Q: The target is a MarR family winged helix-turn-helix transcriptional regulator from Phyllobacteriaceae: MTVLDPAPSSSAVTPQRDTGVGFLPEKFDLALEAIAFVKAFRKQLLIEFEFAGLALTPAEARVLIILGQNEGLSQAQLAHILSCQPMTLVGILDRLEAADRVVRKRNEVDRRVKCIYLEPRGKALVPRVEAIVSALCNNAEQGVGEQHIELMRSGLSHMTGNLASPPSI

The starting nanobody, numbered sequentially, is: EVQLVESGGGLVQPGGSLRLSCAASGGTSSYNLMGWFRQAPGKEREFVAAIFLGGDYDAYADSVKGRFTISADNSKNTAYLQMNSLKPEDTAVYYCAKSSGRGTIDWGQGTLVTVSS

A model of the two together, with the target as the first chain:
């Protein structure tokens, strides 16, 4: 599951929309709604992880899920998948390694490259993290049709791509 | 509205066993995460175990792994905590809890478990 980590958002107090008078132009509404959803989902995910006895942040949980599907990714590959700064990933991996959940090993072909593997504790966590995340996704999606979910996913993916690529000249 | 009915507490000698149960009523949803927390006198409430009813999830605090088993009967909307090899440090009020998945946690009234020689 992907949790968008948007650019610095507006204050924690969500602007209240008023009929006929807006605090912000409506052209920003989609971006603000996306940010609000990400914040709500991350907040809820932390609550559920704590309730379930998991000592994980959403970022750490995402790393475990990705590795559960494909061990041996390099740090560069994993940072790319996460769309995060390399130093942010190093911090996440330091915490996971300190908890005996992952290990970083030098690549046998290119020793300058470190690849990330799950330790037994990390492997055991993956299905537990997946169960909570899946259930929370289903909970959040209640009342939204399957076709609308796919349209939102594809639209957000496209807009994210627009922001990452400079226009052609 | 969710109500939780706990039972099964009591006094037991070290090494003994108890089984707690917690039946949830009201508030039906697909998100059905239930758990047990405990609070010893003068201490903060701490996590013991959790389970998704009808799912493949369970988890335990390190201090109880291998001794406690959480299970569920989804048809009765009930969670069970089998507590074996009890130690004096397990003495606490045990609270059943249910997460709504929407920011609220419902708590039972608590049942006292006392482990003493």
């Amino acid at each position: 599951m992907t949790v968008l980590d948007p650019a610095p958002s507006s204050s924690a107090v969500t602007p209240q929309r008023d009929t006929g008078v807006g605090f912000l132009p409506e052209k920003f509404d989609l971006a603000l709604e996306a940010i609000a959803f990400v914040k709500a989902f991350r907040k809820q995910l932390l609550i559920e992880f704590e309730f379930a006895g998991l000592a994980l942040t959403p970022a750490e949980a995402r790393v475990l899920i990705i590795l559960g599907q494909n061990e041996g990714l390099s740090q560069a590959q994993l940072a790319h998948i996460l769309s995060c700064q390399p130093m942010t990933l190093v911090g996440i991996l330091d915490r996971l390694e300190a908890a005996d959940r992952v290990v970083r090993k030098r690549n046998e072909v290119d020793r300058r490259v470190k690849c990330i593997y799950l330790e037994p504790r990390g492997k055991a966590l993956v299905p537990r993290v997946e169960a909570i995340v899946s259930a929370l996704c289903n909970n959040a999606e209640q009342g939204v049709g399957e076709q609308h979910i796919e349209l939102m996913r594809s639209g957000l993916s496209h807009m994210t791509g627009n922001l990452a690529s400079p226009p052609s000249i | 509205e969710v109500q939780l009915v706990e039972s099964g507490g009591g006094l037991v000698q070290p090494g003994g066993s108890l089984r707690l149960s917690c039946a949830a009523s009201g508030g039906t949803s697909s998100y059905n995460l239930m758990g047990w927390f405990r609070q010893a006198p003068g201490k903060e409430r701490e996590f013991v175990a959790a389970i998704f009813l009808g799912g493949d999830y369970d988890a335990y605090a390190d201090s109880v792994k291998g001794r406690f088993t959480i299970s569920a009967d989804n048809s009765k909307n009930t969670a069970y905590l089998q507590m074996n090899s009890l130690k004096p440090e397990d003495t606490a009020v045990y609270y059943c809890a249910k997460s709504s998945g929407r920011g609220t946690i419902d708590w039972g009234q608590g049942t006292l478990v006392t482990v003493s020689s």

A: All structures and binding outcomes here are computed predictions, not measurements.

Q: True or false: the nanobody mutant with serine 29 to aspartate and glycine 55 to tyrosine is predicted to bind less tightly than the starting design.

A: False; it is predicted to bind more tightly and becomes the running best. Gly55 in CDR2 has no lasting target contact, whereas Tyr55 rests against target Ala135 and hydrogen-bonds to Asn138. CDR1 position 29 makes no stable contact before or after. The tyrosine is the likelier contributor, but neither mutation is tested alone.

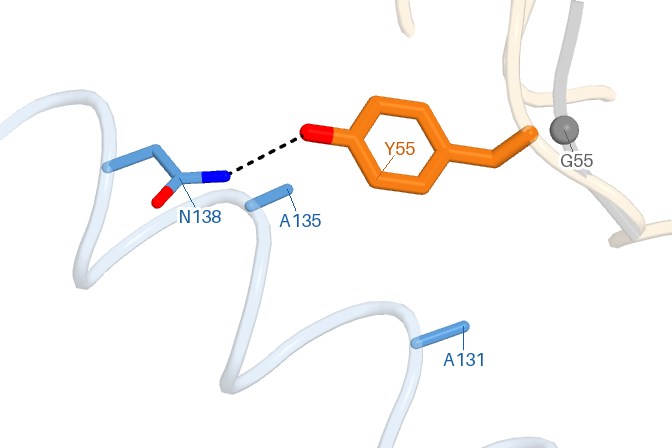
Glycine 55 to tyrosine beside target Ala131, Ala135 and Asn138, with the old residue gray, the new one orange and the target's residues blue. Only one of the repeated predictions is pictured each time, with dashes for its possible hydrogen bonds; the description keeps to bonds found in a majority of the models.

Q: Does aspartate 58 to proline reduce predicted binding?

A: Yes, sharply. The backbone of Asp58 in CDR2 hydrogen-bonds to target Arg128, and in the starting design its side chain also forms a salt bridge there. With proline, no reliable binding arrangement emerges. Losing the negative charge or constraining the backbone could be responsible.

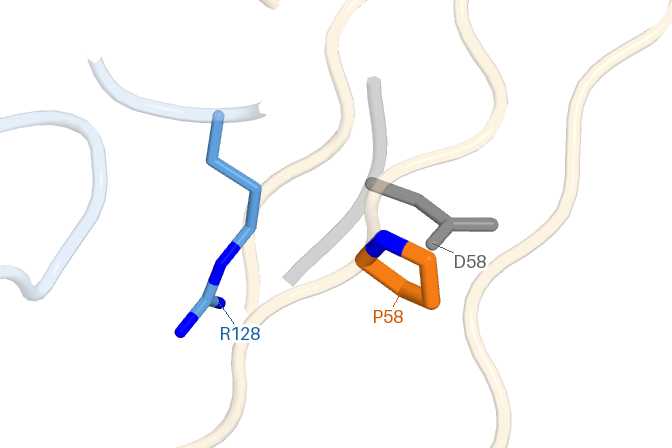
Aspartate 58 to proline beside target Arg128.

Q: In which direction do glycine 35 to asparagine and tyrosine 57 to aspartate shift predicted affinity?

A: Steeply downward, leaving the binding arrangement uncertain. The binder's Gly35 only grazes target Phe51. Tyr57 in CDR2 lies against target Ala52, Arg128, Ala131 and Ile132 and hydrogen-bonds to the Ala52 backbone. A short, charged aspartate seems ill suited to that largely nonpolar patch, though Asn35 may also crowd its surroundings.

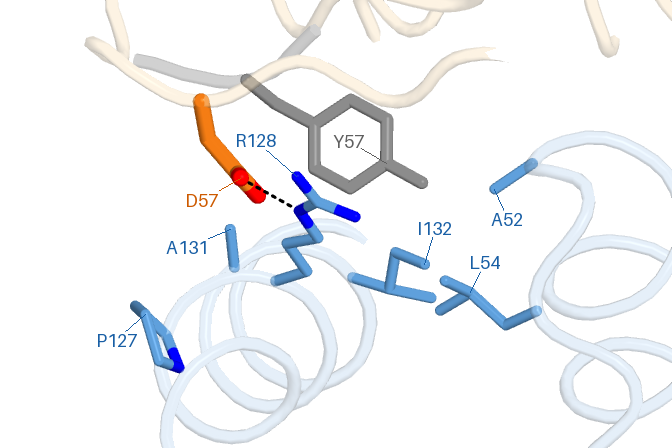
Tyrosine 57 to aspartate among target Ala52, Leu54, Pro127, Arg128, Ala131 and Ile132.

Q: Does the mutant with methionine 34 to phenylalanine and alanine 97 to methionine enhance predicted binding?

A: No, it greatly reduces it. CDR1 position 34 loses its faint contact with target Phe51. In CDR3, Met97 meets Phe51 as alanine does, and the binder's Trp107 joins in, but Ser99 leaves that ring and Gly101 loses its backbone hydrogen bond to target Gln44. Added bulk at either position may displace CDR3.

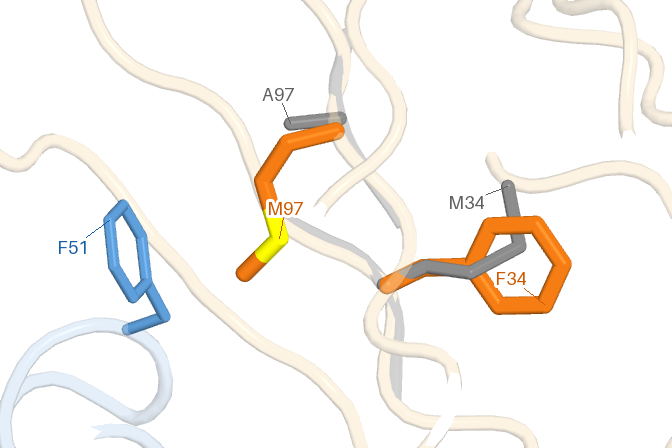
Alanine 97 to methionine and methionine 34 to phenylalanine, with target Phe51.

Q: True or false: the mutant with tyrosine 31 to leucine and aspartate 58 to tyrosine is predicted to bind less tightly than the running best.

A: True, far less tightly, with no credible placement on the target. Tyr31 in CDR1 sits against target Glu48, Ala135, Leu136 and Asn139 and hydrogen-bonds to Glu48. Leucine lacks its broad ring and hydroxyl, while Tyr58 removes the negative charge near target Arg128. Either change could account for the loss.

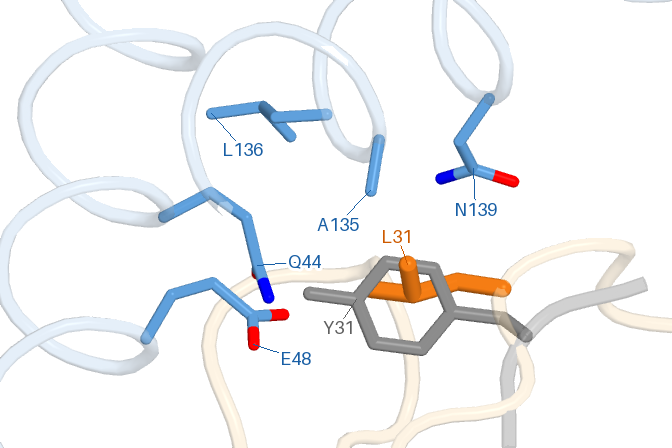
Tyrosine 31 to leucine among target Gln44, Glu48, Ala135, Leu136 and Asn139.

Q: Does leucine 33 to phenylalanine reduce predicted binding?

A: No, predicted binding holds about level, and leucine stays. Leu33 in CDR1 contacts target Phe51 and Ala52, and the larger ring also reaches Glu48 and Ile132. However, the binder's Ala50 loses target Ala52, its Phe52 loses Ile132, and its Gly101 loses the bond to Gln44. The gains and losses appear to cancel.

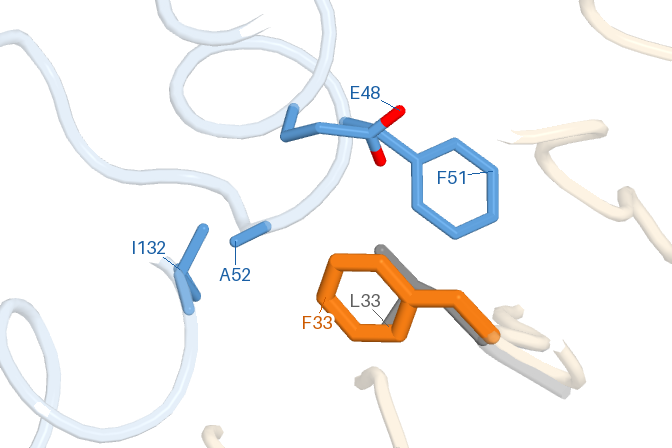
Leucine 33 to phenylalanine among target Glu48, Phe51, Ala52 and Ile132.

Q: Which way is aspartate 58 to tryptophan expected to move affinity?

A: Far downward, and the complex can no longer be modelled with confidence. Tryptophan could in principle keep the backbone hydrogen bond to target Arg128, so the side chain seems to matter too. The proline and tyrosine results also fit a preference for a small, acidic residue beside this arginine.

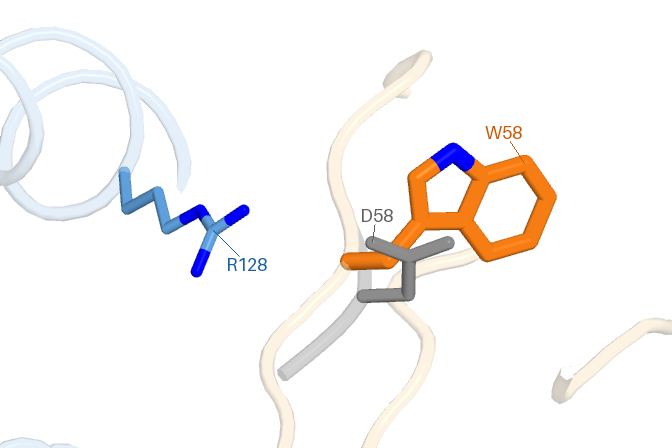
Aspartate 58 to tryptophan beside target Arg128.

Q: Does combining tyrosine 57 to valine with alanine 97 to tyrosine enhance predicted binding?

A: No, it weakens it substantially. Val57 keeps contact with target Arg128 but gives up Ala52, Ala131, Ile132 and the hydrogen bond. Tyr97 touches target Phe51 and bonds to its backbone. Yet, as with Met97, the binder's Trp107 gains Phe51, Ser99 loses it, and Gly101 releases target Gln44. That repetition suggests bulk at 97 disturbs CDR3, although the shorter residue at 57 may cost as much.

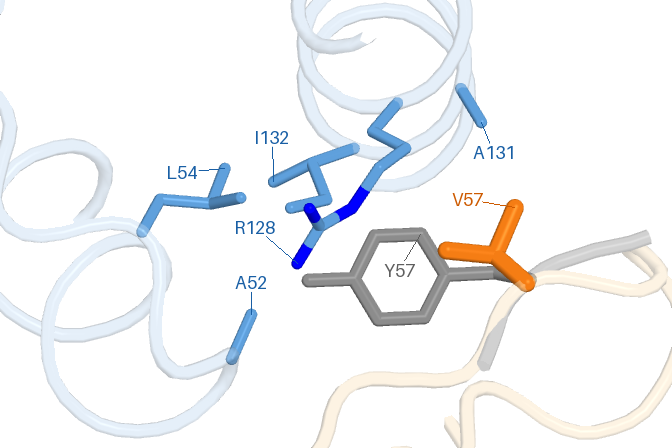
Tyrosine 57 to valine among target Ala52, Leu54, Arg128, Ala131 and Ile132.

Q: True or false: the glycine 101 to asparagine mutant is predicted to bind less tightly than the running best.

A: True, by a wide margin. Gly101 in CDR3 hydrogen-bonds through its backbone to target Gln44 and Asn139, while the mutant finds no dependable fit. Glycine may allow a close approach or a loop shape that a side chain obstructs.

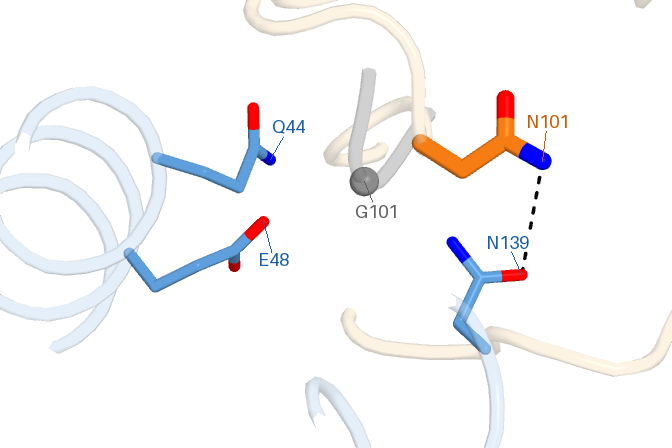
Glycine 101 to asparagine near target Gln44, Glu48 and Asn139.

Q: Do tyrosine 31 to methionine and serine 99 to tyrosine reduce predicted binding?

A: Yes, severely, and the mutant's position on the target is uncertain. The binder's Tyr31 and Ser99 each hydrogen-bond to target Glu48, and Ser99 also touches Phe51. Flexible methionine may replace a flat ring poorly, and tyrosine may be too large for the serine's space. Their effects cannot be separated.

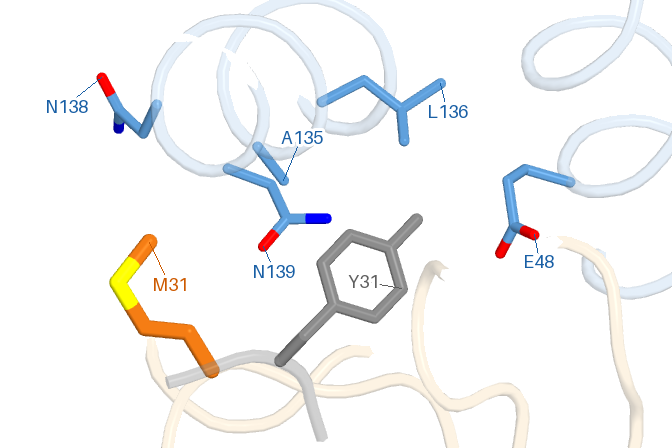
Tyrosine 31 to methionine, laid onto the earlier design's pose, with target Glu48, Ala135, Leu136, Asn138 and Asn139.

Q: In which direction do tyrosine 55 to glutamate and serine 99 to asparagine shift predicted affinity?

A: Strongly downward, with no convincing complex. Glutamate puts a charge where the binder's Tyr55 covers target Ala135 and bonds to Asn138. Asparagine is polar like Ser99, but may be too long for the same fit against target Glu48 and Phe51. Either explanation is plausible.

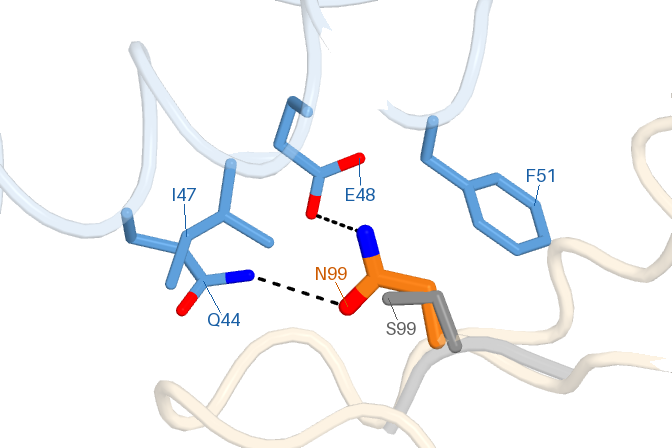
Serine 99 to asparagine near target Gln44, Ile47, Glu48 and Phe51.

Q: Does the mutant with tyrosine 55 to methionine and arginine 102 to threonine enhance predicted binding?

A: No, it reduces it heavily, and no trustworthy arrangement remains. Methionine lacks the ring and hydroxyl that the binder's Tyr55 offers target Ala135 and Asn138. Arg102 in CDR3 only brushes target Gln44 and Asn139, so the contacts point toward position 55, though Thr102 could alter the loop.

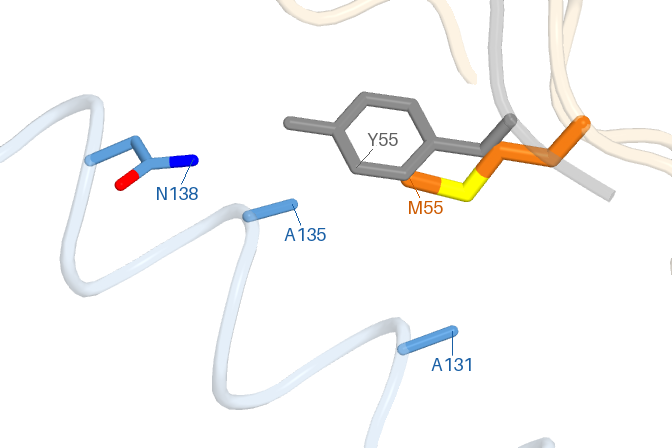
Tyrosine 55 to methionine beside target Ala131, Ala135 and Asn138.

Q: True or false: the phenylalanine 52 to leucine mutant is predicted to bind less tightly than the running best.

A: False; it is predicted to bind more tightly and becomes the running best. Phe52 in CDR2 contacts target Ile132 and Ala135. Leucine keeps these and adds Ala131, which the binder's Tyr57 gives up. A smaller, branched side chain probably nestles better against this nonpolar stretch of helix.

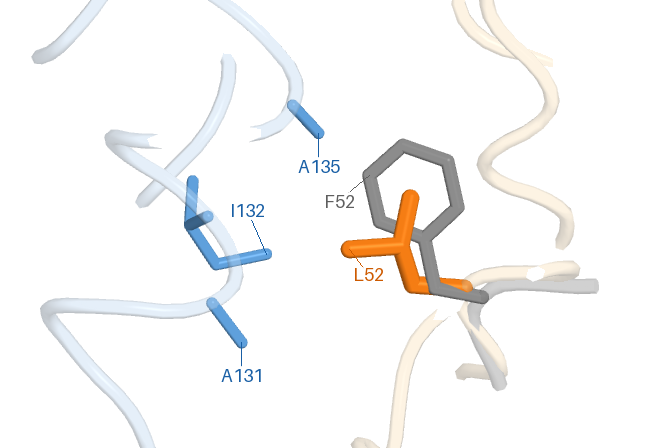
Phenylalanine 52 to leucine against target Ala131, Ile132 and Ala135.

Q: Does tyrosine 31 to phenylalanine reduce predicted binding?

A: No, it is predicted to be roughly unchanged, and the running best keeps tyrosine. The binder's Phe31 loses the hydrogen bond to target Glu48 but still lies against Glu48, Ala135, Leu136 and Asn139. The ring therefore seems to matter more than the hydroxyl, consistent with the leucine and methionine mutants.

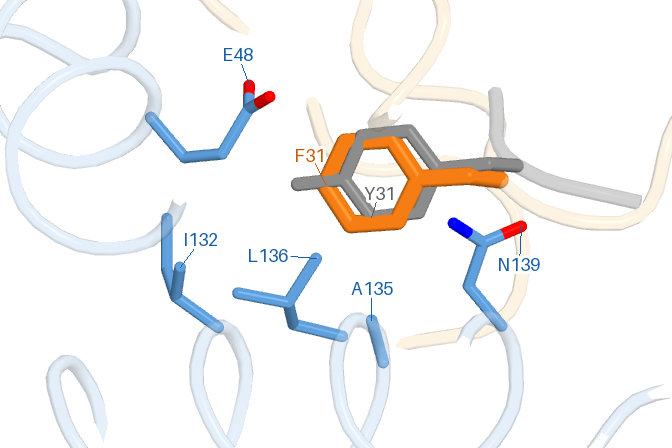
Tyrosine 31 to phenylalanine among target Glu48, Ile132, Ala135, Leu136 and Asn139.

Q: Which way are leucine 33 to proline and tyrosine 55 to proline expected to move affinity?

A: Sharply downward, without a reliable docked structure. The binder's Leu33 covers target Phe51 and Ala52, while Tyr55 now spans target Ala131, Ser134 and Ala135 and bonds to Asn138. Prolines offer less reach and could distort CDR1 and CDR2, but neither can be singled out.

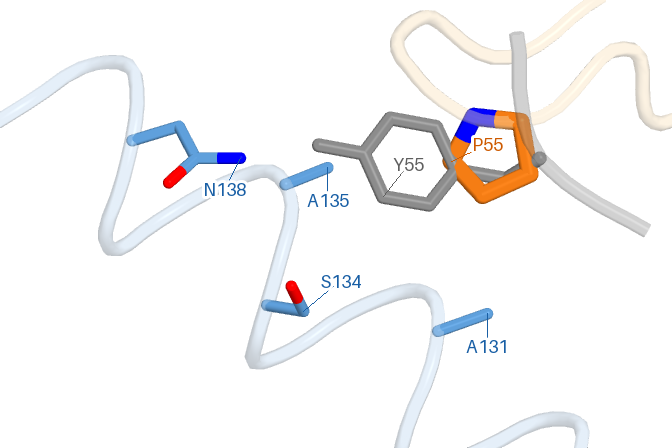
Tyrosine 55 to proline beside target Ala131, Ser134, Ala135 and Asn138.

Q: Does the mutant with leucine 33 to asparagine and tyrosine 55 to phenylalanine enhance predicted binding?

A: No, it lowers it greatly. The binder's Asn33 keeps target Phe51 and gains a hydrogen bond to Glu48, but loses Ala52. Phe55 keeps target Ser134 and Ala135 but loses Ala131 and the Asn138 bond. The binder's Ala50 also leaves target Ala52, and Tyr57 and Asp58 lose their bonds to Ala52 and Arg128. CDR2 appears to loosen, whether from polarity at 33 or the missing hydroxyl at 55.

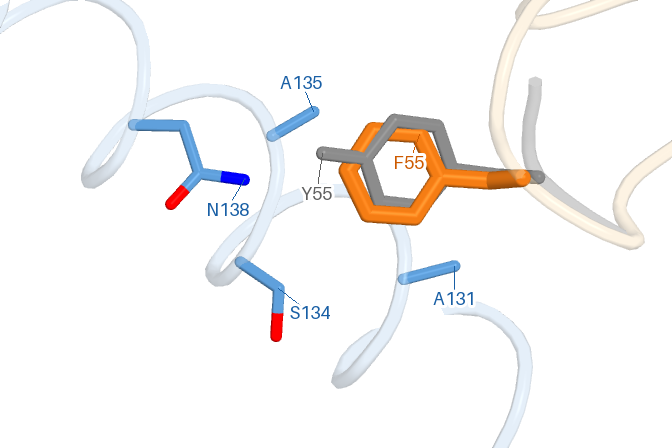
Tyrosine 55 to phenylalanine beside target Ala131, Ser134, Ala135 and Asn138.

Q: True or false: the mutant with tyrosine 31 to phenylalanine and glycine 103 to proline is predicted to bind less tightly than the running best.

A: False; it is predicted to bind more tightly, and both mutations are kept. Phe31 again retains the ring contacts without the bond to target Glu48. In CDR3, Pro103 only skims target Gln44 and Ile47, and the backbone hydrogen bond to Gln44 passes from Gly103 to Arg102. Since Phe31 alone makes little difference, proline probably supplies the gain, perhaps by stiffening the loop.

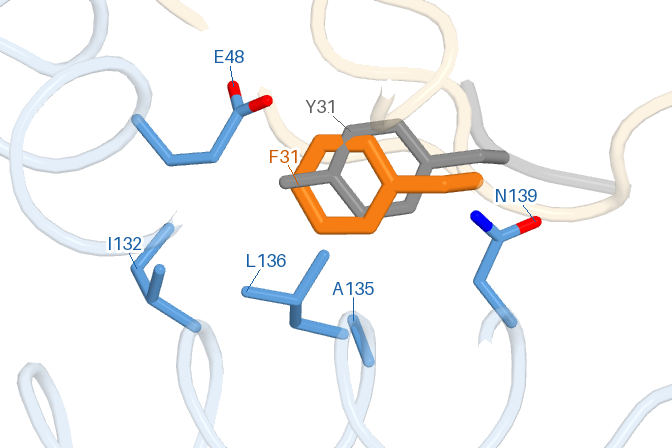
Tyrosine 31 to phenylalanine, shown with target Glu48, Ile132, Ala135, Leu136 and Asn139.

Q: Which design is best overall?

A: That last mutant, which carries Asp29, Phe31, Leu52, Tyr55 and Pro103. Its interface is confidently modelled, and its predicted binding is far better than the starting design's.

Its sequence is: EVQLVESGGGLVQPGGSLRLSCAASGGTDSFNLMGWFRQAPGKEREFVAAILLGYDYDAYADSVKGRFTISADNSKNTAYLQMNSLKPEDTAVYYCAKSSGRPTIDWGQGTLVTVSS

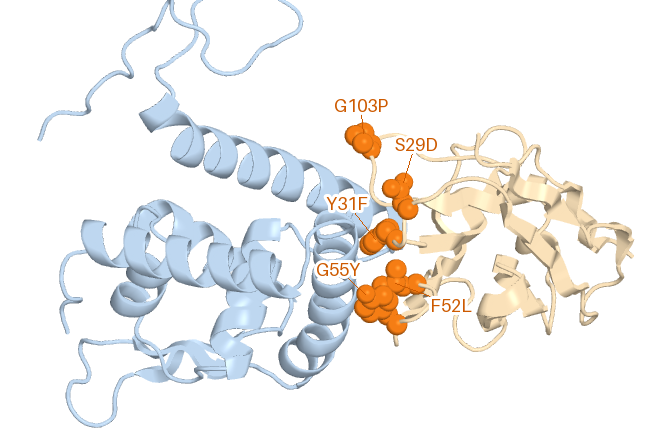
The whole final complex, with the target pale blue, the binder pale orange and the side chains that differ from the start as orange spheres.

Q: What does this target want from a binder?

A: The predictions favor nonpolar cover for two neighboring patches. Target Phe51 is surrounded by the binder's Leu33, Phe37, Ala97, Ser99 and Ile105, with Phe47 and Ala50 against the adjacent target Ala52. Position 33 accepts leucine or phenylalanine, while 97 and 99 seem best kept small, with Ser99 bonding to target Glu48.

Along the target helix from Arg128 to Asn139, they favor an aromatic ring at binder position 31, leucine at 52, tyrosines at 55 and 57 that combine packing with hydrogen bonds, and aspartate at 58. Near target Gln44, they favor glycine at 101 and probably proline at 103.

They argue against replacing Asp58 or Gly101. Less certainly, because those mutations come in pairs, they disfavor bulk at 97 or 99, asparagine or proline at 33, losing the ring at 31, and replacing either CDR2 tyrosine. A new contact is not expected to help when it displaces existing ones.